Scientist: The target is a DUF2867 domain-containing protein from Nocardioidaceae: MRNRFAFARVAAVPVPATPLLQDALPRVDWSDAYAVPRPVGSSSDPQDWADAVFHAPPVWVGALLLARESLVRLVGIDRAGSGAFDPVARTDDEVLLGIDQSHLDFRASVLCEPDRVVVSTVVHVHNRRGRAYSALVRRIHPAVVRAMMRRAAARVPTGGTPTAH

The starting design is a 66-residue minibinder: DEEEMTEEERRKGRKYIRMALRIMKPVYKFKSKKYKKEGNPEKLAKLKRKYKKYKKMILKILKFFQ

In silico complex, binder last:
Amino acid sequence: MRNRFAFARVAAVPVPATPLLQDALPRVDWSDAYAVPRPVGSSSDPQDWADAVFHAPPVWVGALLLARESLVRLVGIDRAGSGAFDPVARTDDEVLLGIDQSHLDFRASVLCEPDRVVVSTVVHVHNRRGRAYSALVRRIHPAVVRAMMRRAAARVPTGGTPTAH
Amino acid sequence: DEEEMTEEERRKGRKYIRMALRIMKPVYKFKSKKYKKEGNPEKLAKLKRKYKKYKKMILKILKFFQ
Repeated sequence: MRNRFAFARVAAVPVPATPLLQDALPRVDWSDAYAVPRPVGSSSDPQDWADAVFHAPPVWVGALLLARESLVRLVGIDRAGSGAFDPVARTDDEVLLGIDQSHLDFRASVLCEPDRVVVSTVVHVHNRRGRAYSALVRRIHPAVVRAMMRRAAARVPTGGTPTAH
Repeated sequence: DEEEMTEEERRKGRKYIRMALRIMKPVYKFKSKKYKKEGNPEKLAKLKRKYKKYKKMILKILKFFQ
């Protein structure tokens, strides 16, 4: 059964000039950002949004990530760390997540503005293999991020509703 | 229902997975020649098992997107 209520419009926007993003990586080889309007009454806690975006992706997104991981392992790119993203830093309205890899490092930012949430990606590429890997990932990245943000907007806690359930 | 793909997402997903398959074969061939030249049968056997395993998995994922 299709869920058509997840039609929140996700738009490409400039990467915000926040202190967390400016200090996210020593060099940025590639970046983008997407914004989704905040649903009425939705949480203003950037961690709630980061959880909604990254911890419960659509099944088809998970399948694409699994395909990527299979290719990465065949190529011989070592994955260090705890998997998807580790917490790096936060402020009252922004969280920064990241992962360091042998061929590239990347950070994701979730910024809660009054009317919208912005998810930014910044990447530092270490070598030619990382450049090739990044080029492959970038072909699907916009669709993946947009889908994750649409799902998050449908699932994020509301500010006045208890979350103990 | 929240897991449903749009037609555009489905198409882009198929394209991405096919690209991954197109990359896997020459990577396997390159590494296979490298390990044969190095005289490393253990690495060659491991590479062959990985290639077969991951190719089978990715083909299964491709069917999900069709």

Where do they meet?

Colleague: Every structure and binding outcome here is computed, not measured. The target offers a mostly helical, hydrophobic surface, including Trp60, Ala63, Leu64, Ala67, Leu71, Leu74, Val75, Leu136 and Ile140, along with several arginines. The binder lays two helices against it, while its Glu2 and Glu9 form salt bridges with target Arg155 and Arg150, respectively.

Scientist: Take that binder as the running best. Does its p.Tyr54Gln mutant bind the target more tightly?

Colleague: No, just as tightly, by prediction. On the binder's second helix, Tyr54 rests against target Ser70 and Arg73. Glutamine keeps both contacts and hydrogen-bonds to that serine, but with other contacts coming and going, there is no net gain. Tyrosine stays.

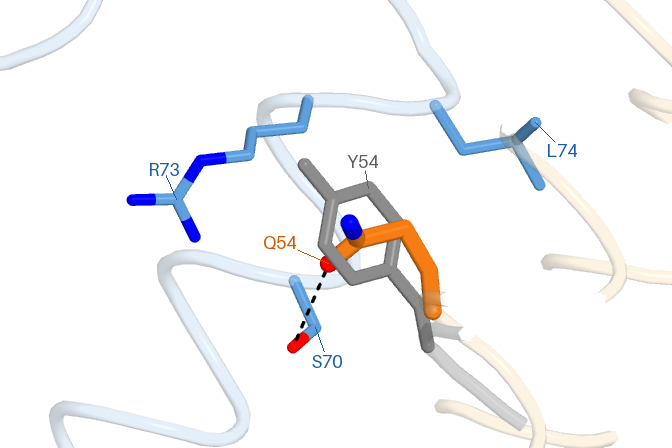
The p.Tyr54Gln replacement, with the old side chain gray, the new one orange, and target Ser70, Arg73 and Leu74 blue. Only one of the repeated predictions is pictured each time, with dashes for its possible hydrogen bonds; only those that persist from model to model count as bonds in the text.

Scientist: Which direction does affinity move with p.Tyr16Met?

Colleague: Downward, in the prediction. Tyr16, on the binder's first helix, lies against target Leu136 and Ile140. Methionine reaches both too, so the partners alone don't explain the drop. Perhaps a slim, flexible chain covers them less well than an aromatic ring. The replacement is dropped.

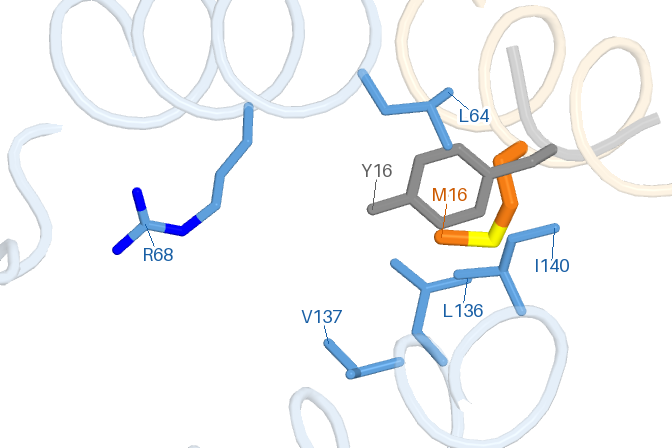
The p.Tyr16Met replacement, with target Leu64, Arg68, Leu136 and Ile140.

Scientist: Does p.Lys50Leu compromise recognition of the target?

Colleague: No, predicted recognition is unaffected. Lys50, on the binder's second helix, only grazes target Arg73 and Leu74, and leucine finds no lasting contact. A hydrophobic side chain presumably has little to bury itself against here. Lysine stays.

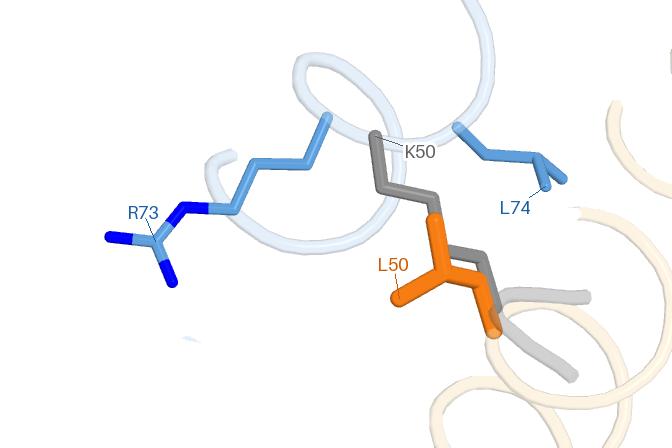
The p.Lys50Leu replacement, with target Arg73 and Leu74.

Scientist: Real talk, is p.Lys12Leu with p.Val27Asn bad news for binding?

Colleague: No, the prediction is neutral news. On the binder's first helix, Leu12 settles against target Ile140, which lysine only brushes. The polar Asn27 keeps valine's contact with target Val75 but loses target Leu74. Binder Glu9 also loses its salt bridge. Gains and losses may cancel, and neither replacement is kept.

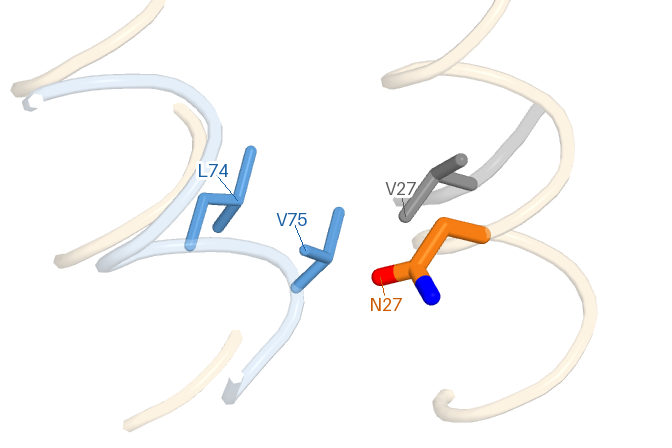
The p.Val27Asn replacement, with target Leu74 and Val75.

Scientist: Does the p.Tyr16Trp mutant bind more tightly than the running best?

Colleague: Yes, it is predicted to bind more tightly. Tryptophan keeps tyrosine's contacts with target Leu136 and Ile140, reaches target Arg68, and hydrogen-bonds to the backbone of target Leu136. With methionine worse than tyrosine and tryptophan better, I infer that this patch rewards a broad aromatic face with a well-placed hydrogen-bond donor. This becomes the running best.

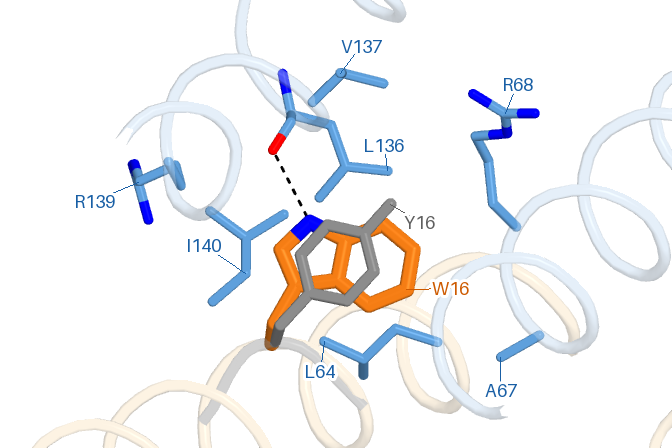
The p.Tyr16Trp replacement, with target Leu64, Arg68, Leu136 and Ile140.

Scientist: Which way does affinity go with p.Met5Pro plus p.Phe64Met?

Colleague: Upward, as modelled. In the binder's opening loop, Pro5 leans on target Trp60 as methionine does, and its ring may stiffen the loop. On the second helix, binder Met64 touches target Ala63, whereas phenylalanine touches target Trp60. Binder Glu2 and Glu3 also gain contact with target Arg151. The credit can't be divided, and both replacements join the running best.

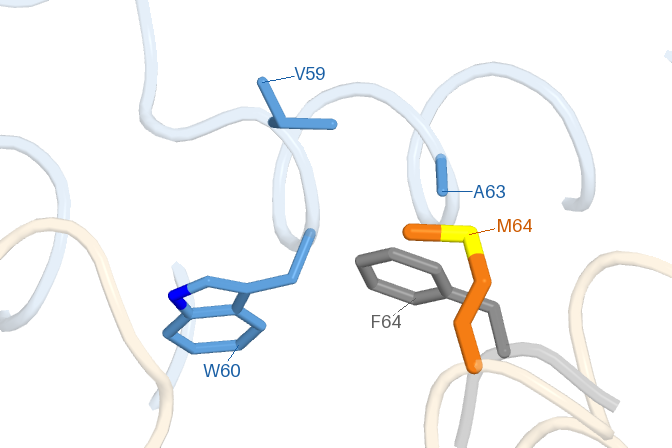
The p.Phe64Met replacement, with target Val59, Trp60 and Ala63.

Scientist: Do p.Glu9Tyr and p.Lys31Phe together compromise recognition?

Colleague: Yes, predicted recognition is severely compromised. On the binder's first helix, Glu9 lies against target Trp60 and pairs with target Arg150, while binder Lys31 hydrogen-bonds to the backbone of target Leu74 and Val75. The mutant can't be placed reliably on the target, so its contacts are unknown. Tyrosine lacks the negative charge and phenylalanine the side-chain donor, so either loss, or the added bulk, could be responsible. Both are discarded.

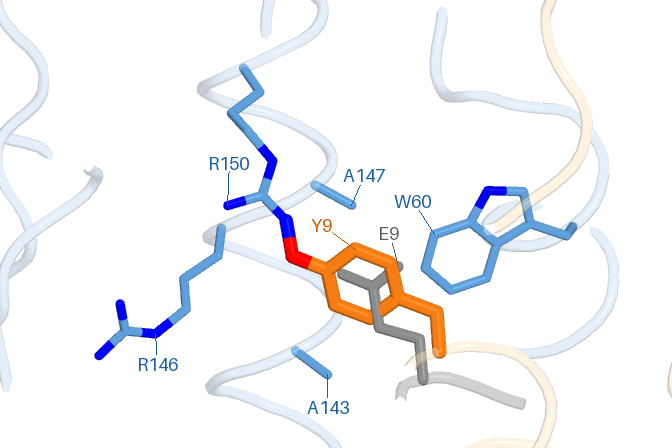
The p.Glu9Tyr replacement, with target Trp60, Ala143, Ala147 and Arg150.

Scientist: Frankly, is p.Ile17Val with p.Ala20Ile bad news?

Colleague: No, good news: predicted binding rises. Both sit on the binder's first helix. Shortening Ile17 to valine nearly removes its contact with target Leu64, which binder Trp16 now reaches. Binder Ala20 hardly meets target Leu71, whereas isoleucine presses against both that leucine and target Ala67. Binder Ile23 switches from target Leu136 to Leu71. The pair plausibly fits the hydrophobic surface more snugly, though neither is tested alone. Both enter the running best.

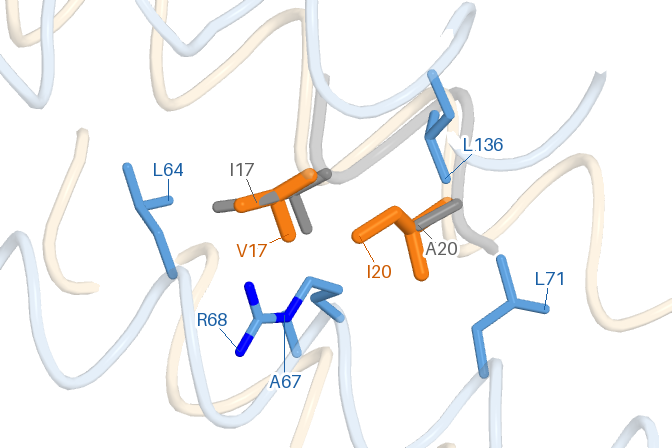
The p.Ala20Ile and p.Ile17Val replacements, with target Leu64, Ala67, Leu71 and Leu136.

Scientist: Does the mutant with p.Arg49Lys and p.Tyr54Leu hold the target more tightly?

Colleague: No, it is expected to hold about as tightly. On the binder's second helix, position 49 has no stable target contact with either side chain. Binder Leu54 keeps tyrosine's contacts with target Ser70 and Arg73 and adds target Leu74, but binder Met19 and Met64 each lose a contact. Neither replacement is carried forward.

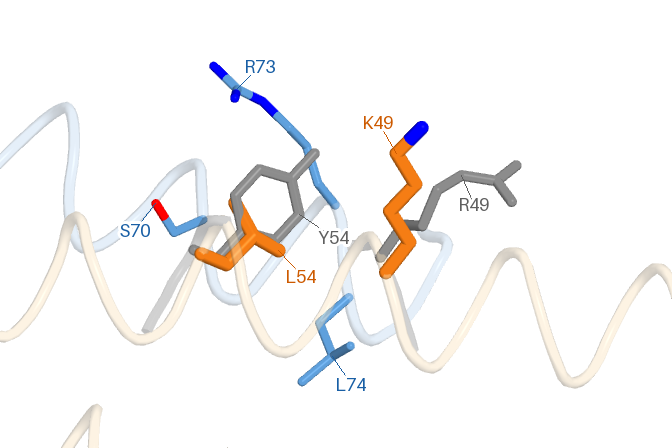
The p.Tyr54Leu and p.Arg49Lys replacements, with target Ser70, Arg73 and Leu74.

Scientist: Where does affinity move with p.Glu3Asp and p.Met19Glu?

Colleague: Nowhere; computed affinity stays put. In the binder's loop, Glu3 only skims the target, while aspartate forms salt bridges with target Arg151 and Arg155. On the first helix, binder Glu19 makes a salt bridge with target Arg139 but gives up methionine's contact with target Leu136. Exposed charge pairs often barely repay the cost of shedding water, which may apply here. Neither is kept.

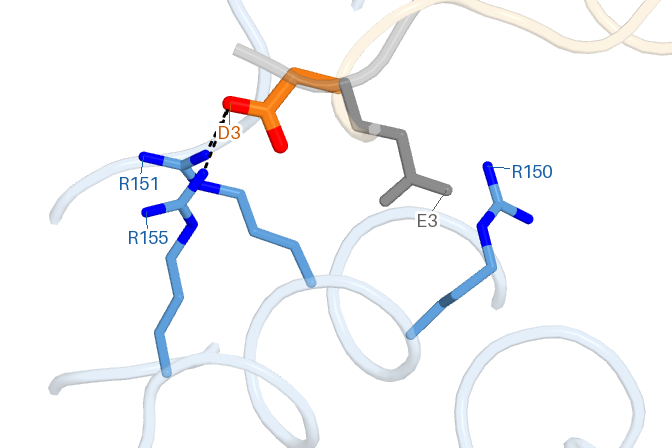
The p.Glu3Asp replacement, with target Arg150, Arg151 and Arg155.

Scientist: Does p.Arg11Lys impair recognition?

Colleague: No, modelled recognition is unaffected. Neither side chain at this first-helix position engages the target steadily, and the positive charge is conserved. Arginine stays.

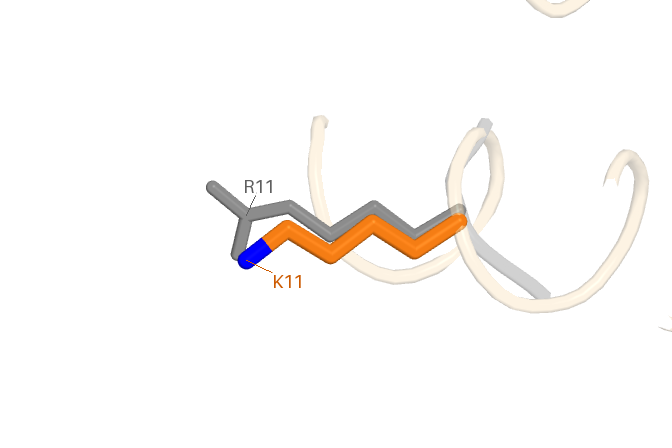
The p.Arg11Lys replacement, with no target residue near enough to draw.

Scientist: Honestly, is p.Glu2Pro with p.Lys12Leu bad news for binding?

Colleague: No, it's neutral news, by prediction. In the binder's loop, Pro2 forfeits glutamate's salt bridge with target Arg155, keeps contact with target Arg151 and adds target Ala154, possibly an even trade. Binder Leu12, like lysine, only brushes target Ile140 and Ala143. The running best stands.

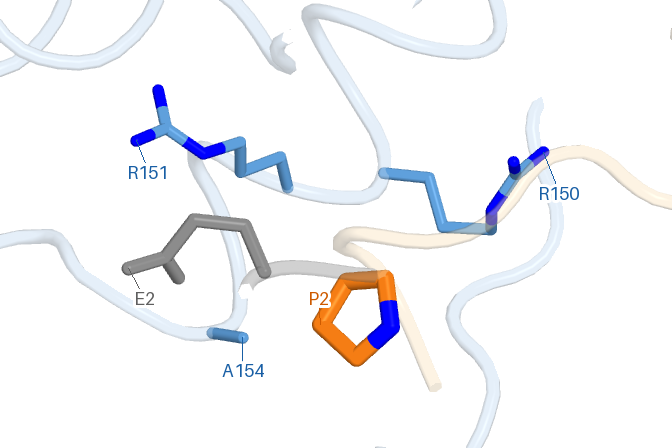
The p.Glu2Pro replacement, with the old binder overlaid on the new pose beside target Arg150, Arg151 and Ala154.

Scientist: Does pairing p.Glu2Pro with p.Tyr54Leu give tighter binding?

Colleague: No, predicted binding is just as tight. Binder Pro2 again exchanges the salt bridge for contact with target Ala154. Binder Leu54 keeps target Ser70 but swaps target Arg73 for Leu74. Both seem to change partners without improving the fit, and neither is retained.

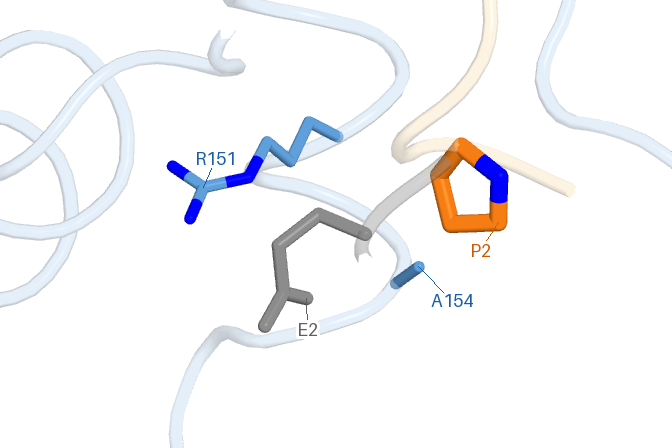
The p.Glu2Pro replacement, with the old binder overlaid on the new pose beside target Arg151 and Ala154.

Scientist: Which direction does affinity take with p.Glu3Asp and p.Lys12Leu?

Colleague: It stays level in the prediction. Binder Asp3 again turns a glancing contact into salt bridges with target Arg151 and Arg155, while binder position 12 remains at the fringe. Those bridges bring no evident benefit in either pairing, suggesting that extra charge pairing here is worth little. Both replacements are set aside.

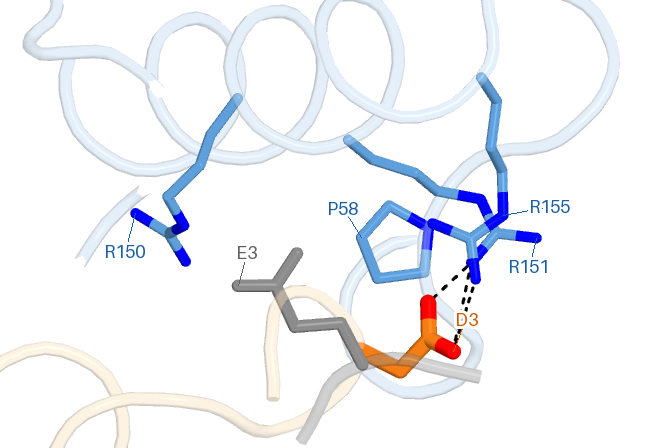
The p.Glu3Asp replacement, with target Pro58, Arg150, Arg151 and Arg155.

Scientist: Does p.Tyr54Leu alone compromise recognition?

Colleague: No, computed recognition is unaffected. Leucine touches target Ser70 and Leu74, where tyrosine touches target Ser70 and Arg73. Since glutamine is tolerated too, this binder position appears to need neither a ring nor a strongly hydrophobic side chain. Tyrosine remains.

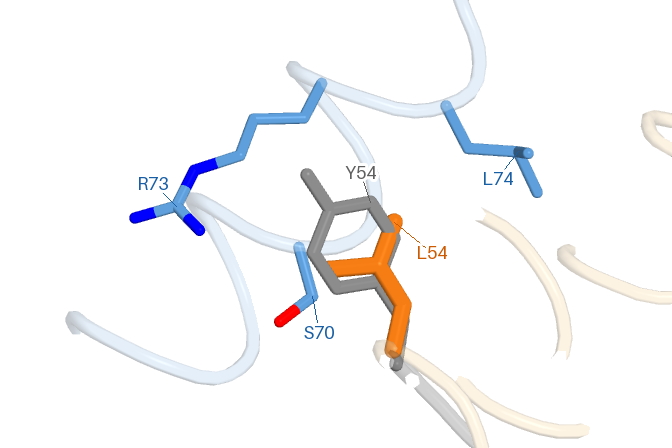
The p.Tyr54Leu replacement, with target Ser70, Arg73 and Leu74.

Scientist: Real talk, is p.Lys12Leu with p.Val27Thr bad news?

Colleague: No, it's neutral for predicted binding. Binder Leu12 still scarcely reaches target Ile140 and Ala143. Binder Thr27 preserves valine's contacts with target Leu74 and Val75, probably because it has a similar branched shape. Neither is adopted.

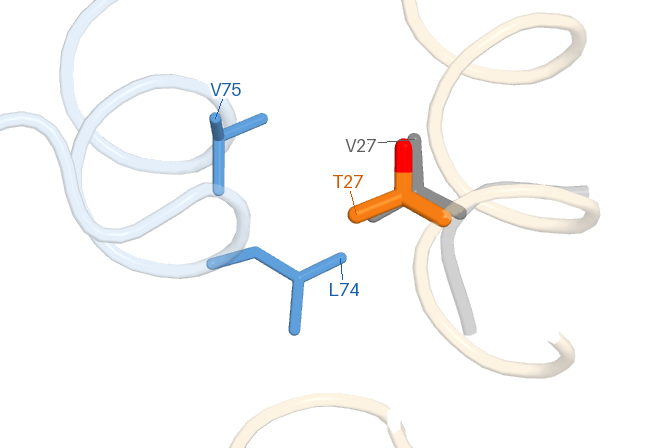
The p.Val27Thr replacement, with target Leu74 and Val75.

Scientist: Which design comes out best overall?

Colleague: The one carrying p.Met5Pro, p.Tyr16Trp, p.Ile17Val, p.Ala20Ile and p.Phe64Met. It is predicted to bind far better than the start, and its interface is modelled with confidence.

Its sequence is: DEEEPTEEERRKGRKWVRMILRIMKPVYKFKSKKYKKEGNPEKLAKLKRKYKKYKKMILKILKMFQ

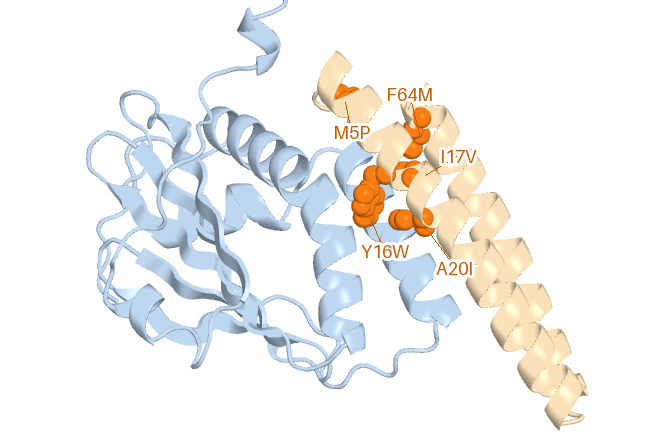
The whole final complex, with the target pale blue, the binder pale orange, and side chains that differ from the start as orange spheres.

Scientist: So what does this target want from a binder?

Colleague: The predictions favor close hydrophobic packing along the binder's first helix. The clearest case is tryptophan at binder position 16, spanning target Leu64, Arg68, Leu136 and Ile140 and making a backbone hydrogen bond. They also favor two binder pairs: a smaller Val17 with a bulkier Ile20, the latter against target Ala67 and Leu71, and a rigid Pro5 with a flexible Met64 around target Trp60.

The best model keeps the binder's nonpolar Ile23, Met24 and Val27 along target Leu71, Leu74 and Val75, and binder Ile58, Ile61 and Phe65 along the target stretch from Trp60 to Ala67, though most of these go untested. It also keeps binder Glu9 for target Arg150 and binder Lys31 for the target backbone.

The predictions argue against making those two charged residues aromatic together, and against methionine at binder position 16. They show little return from extra salt bridges or from the replacements tried at binder positions 11, 12, 49, 50 and 54. What they favor is a better-filled hydrophobic interface with the polar contacts of binder Glu9 and Lys31 left in place.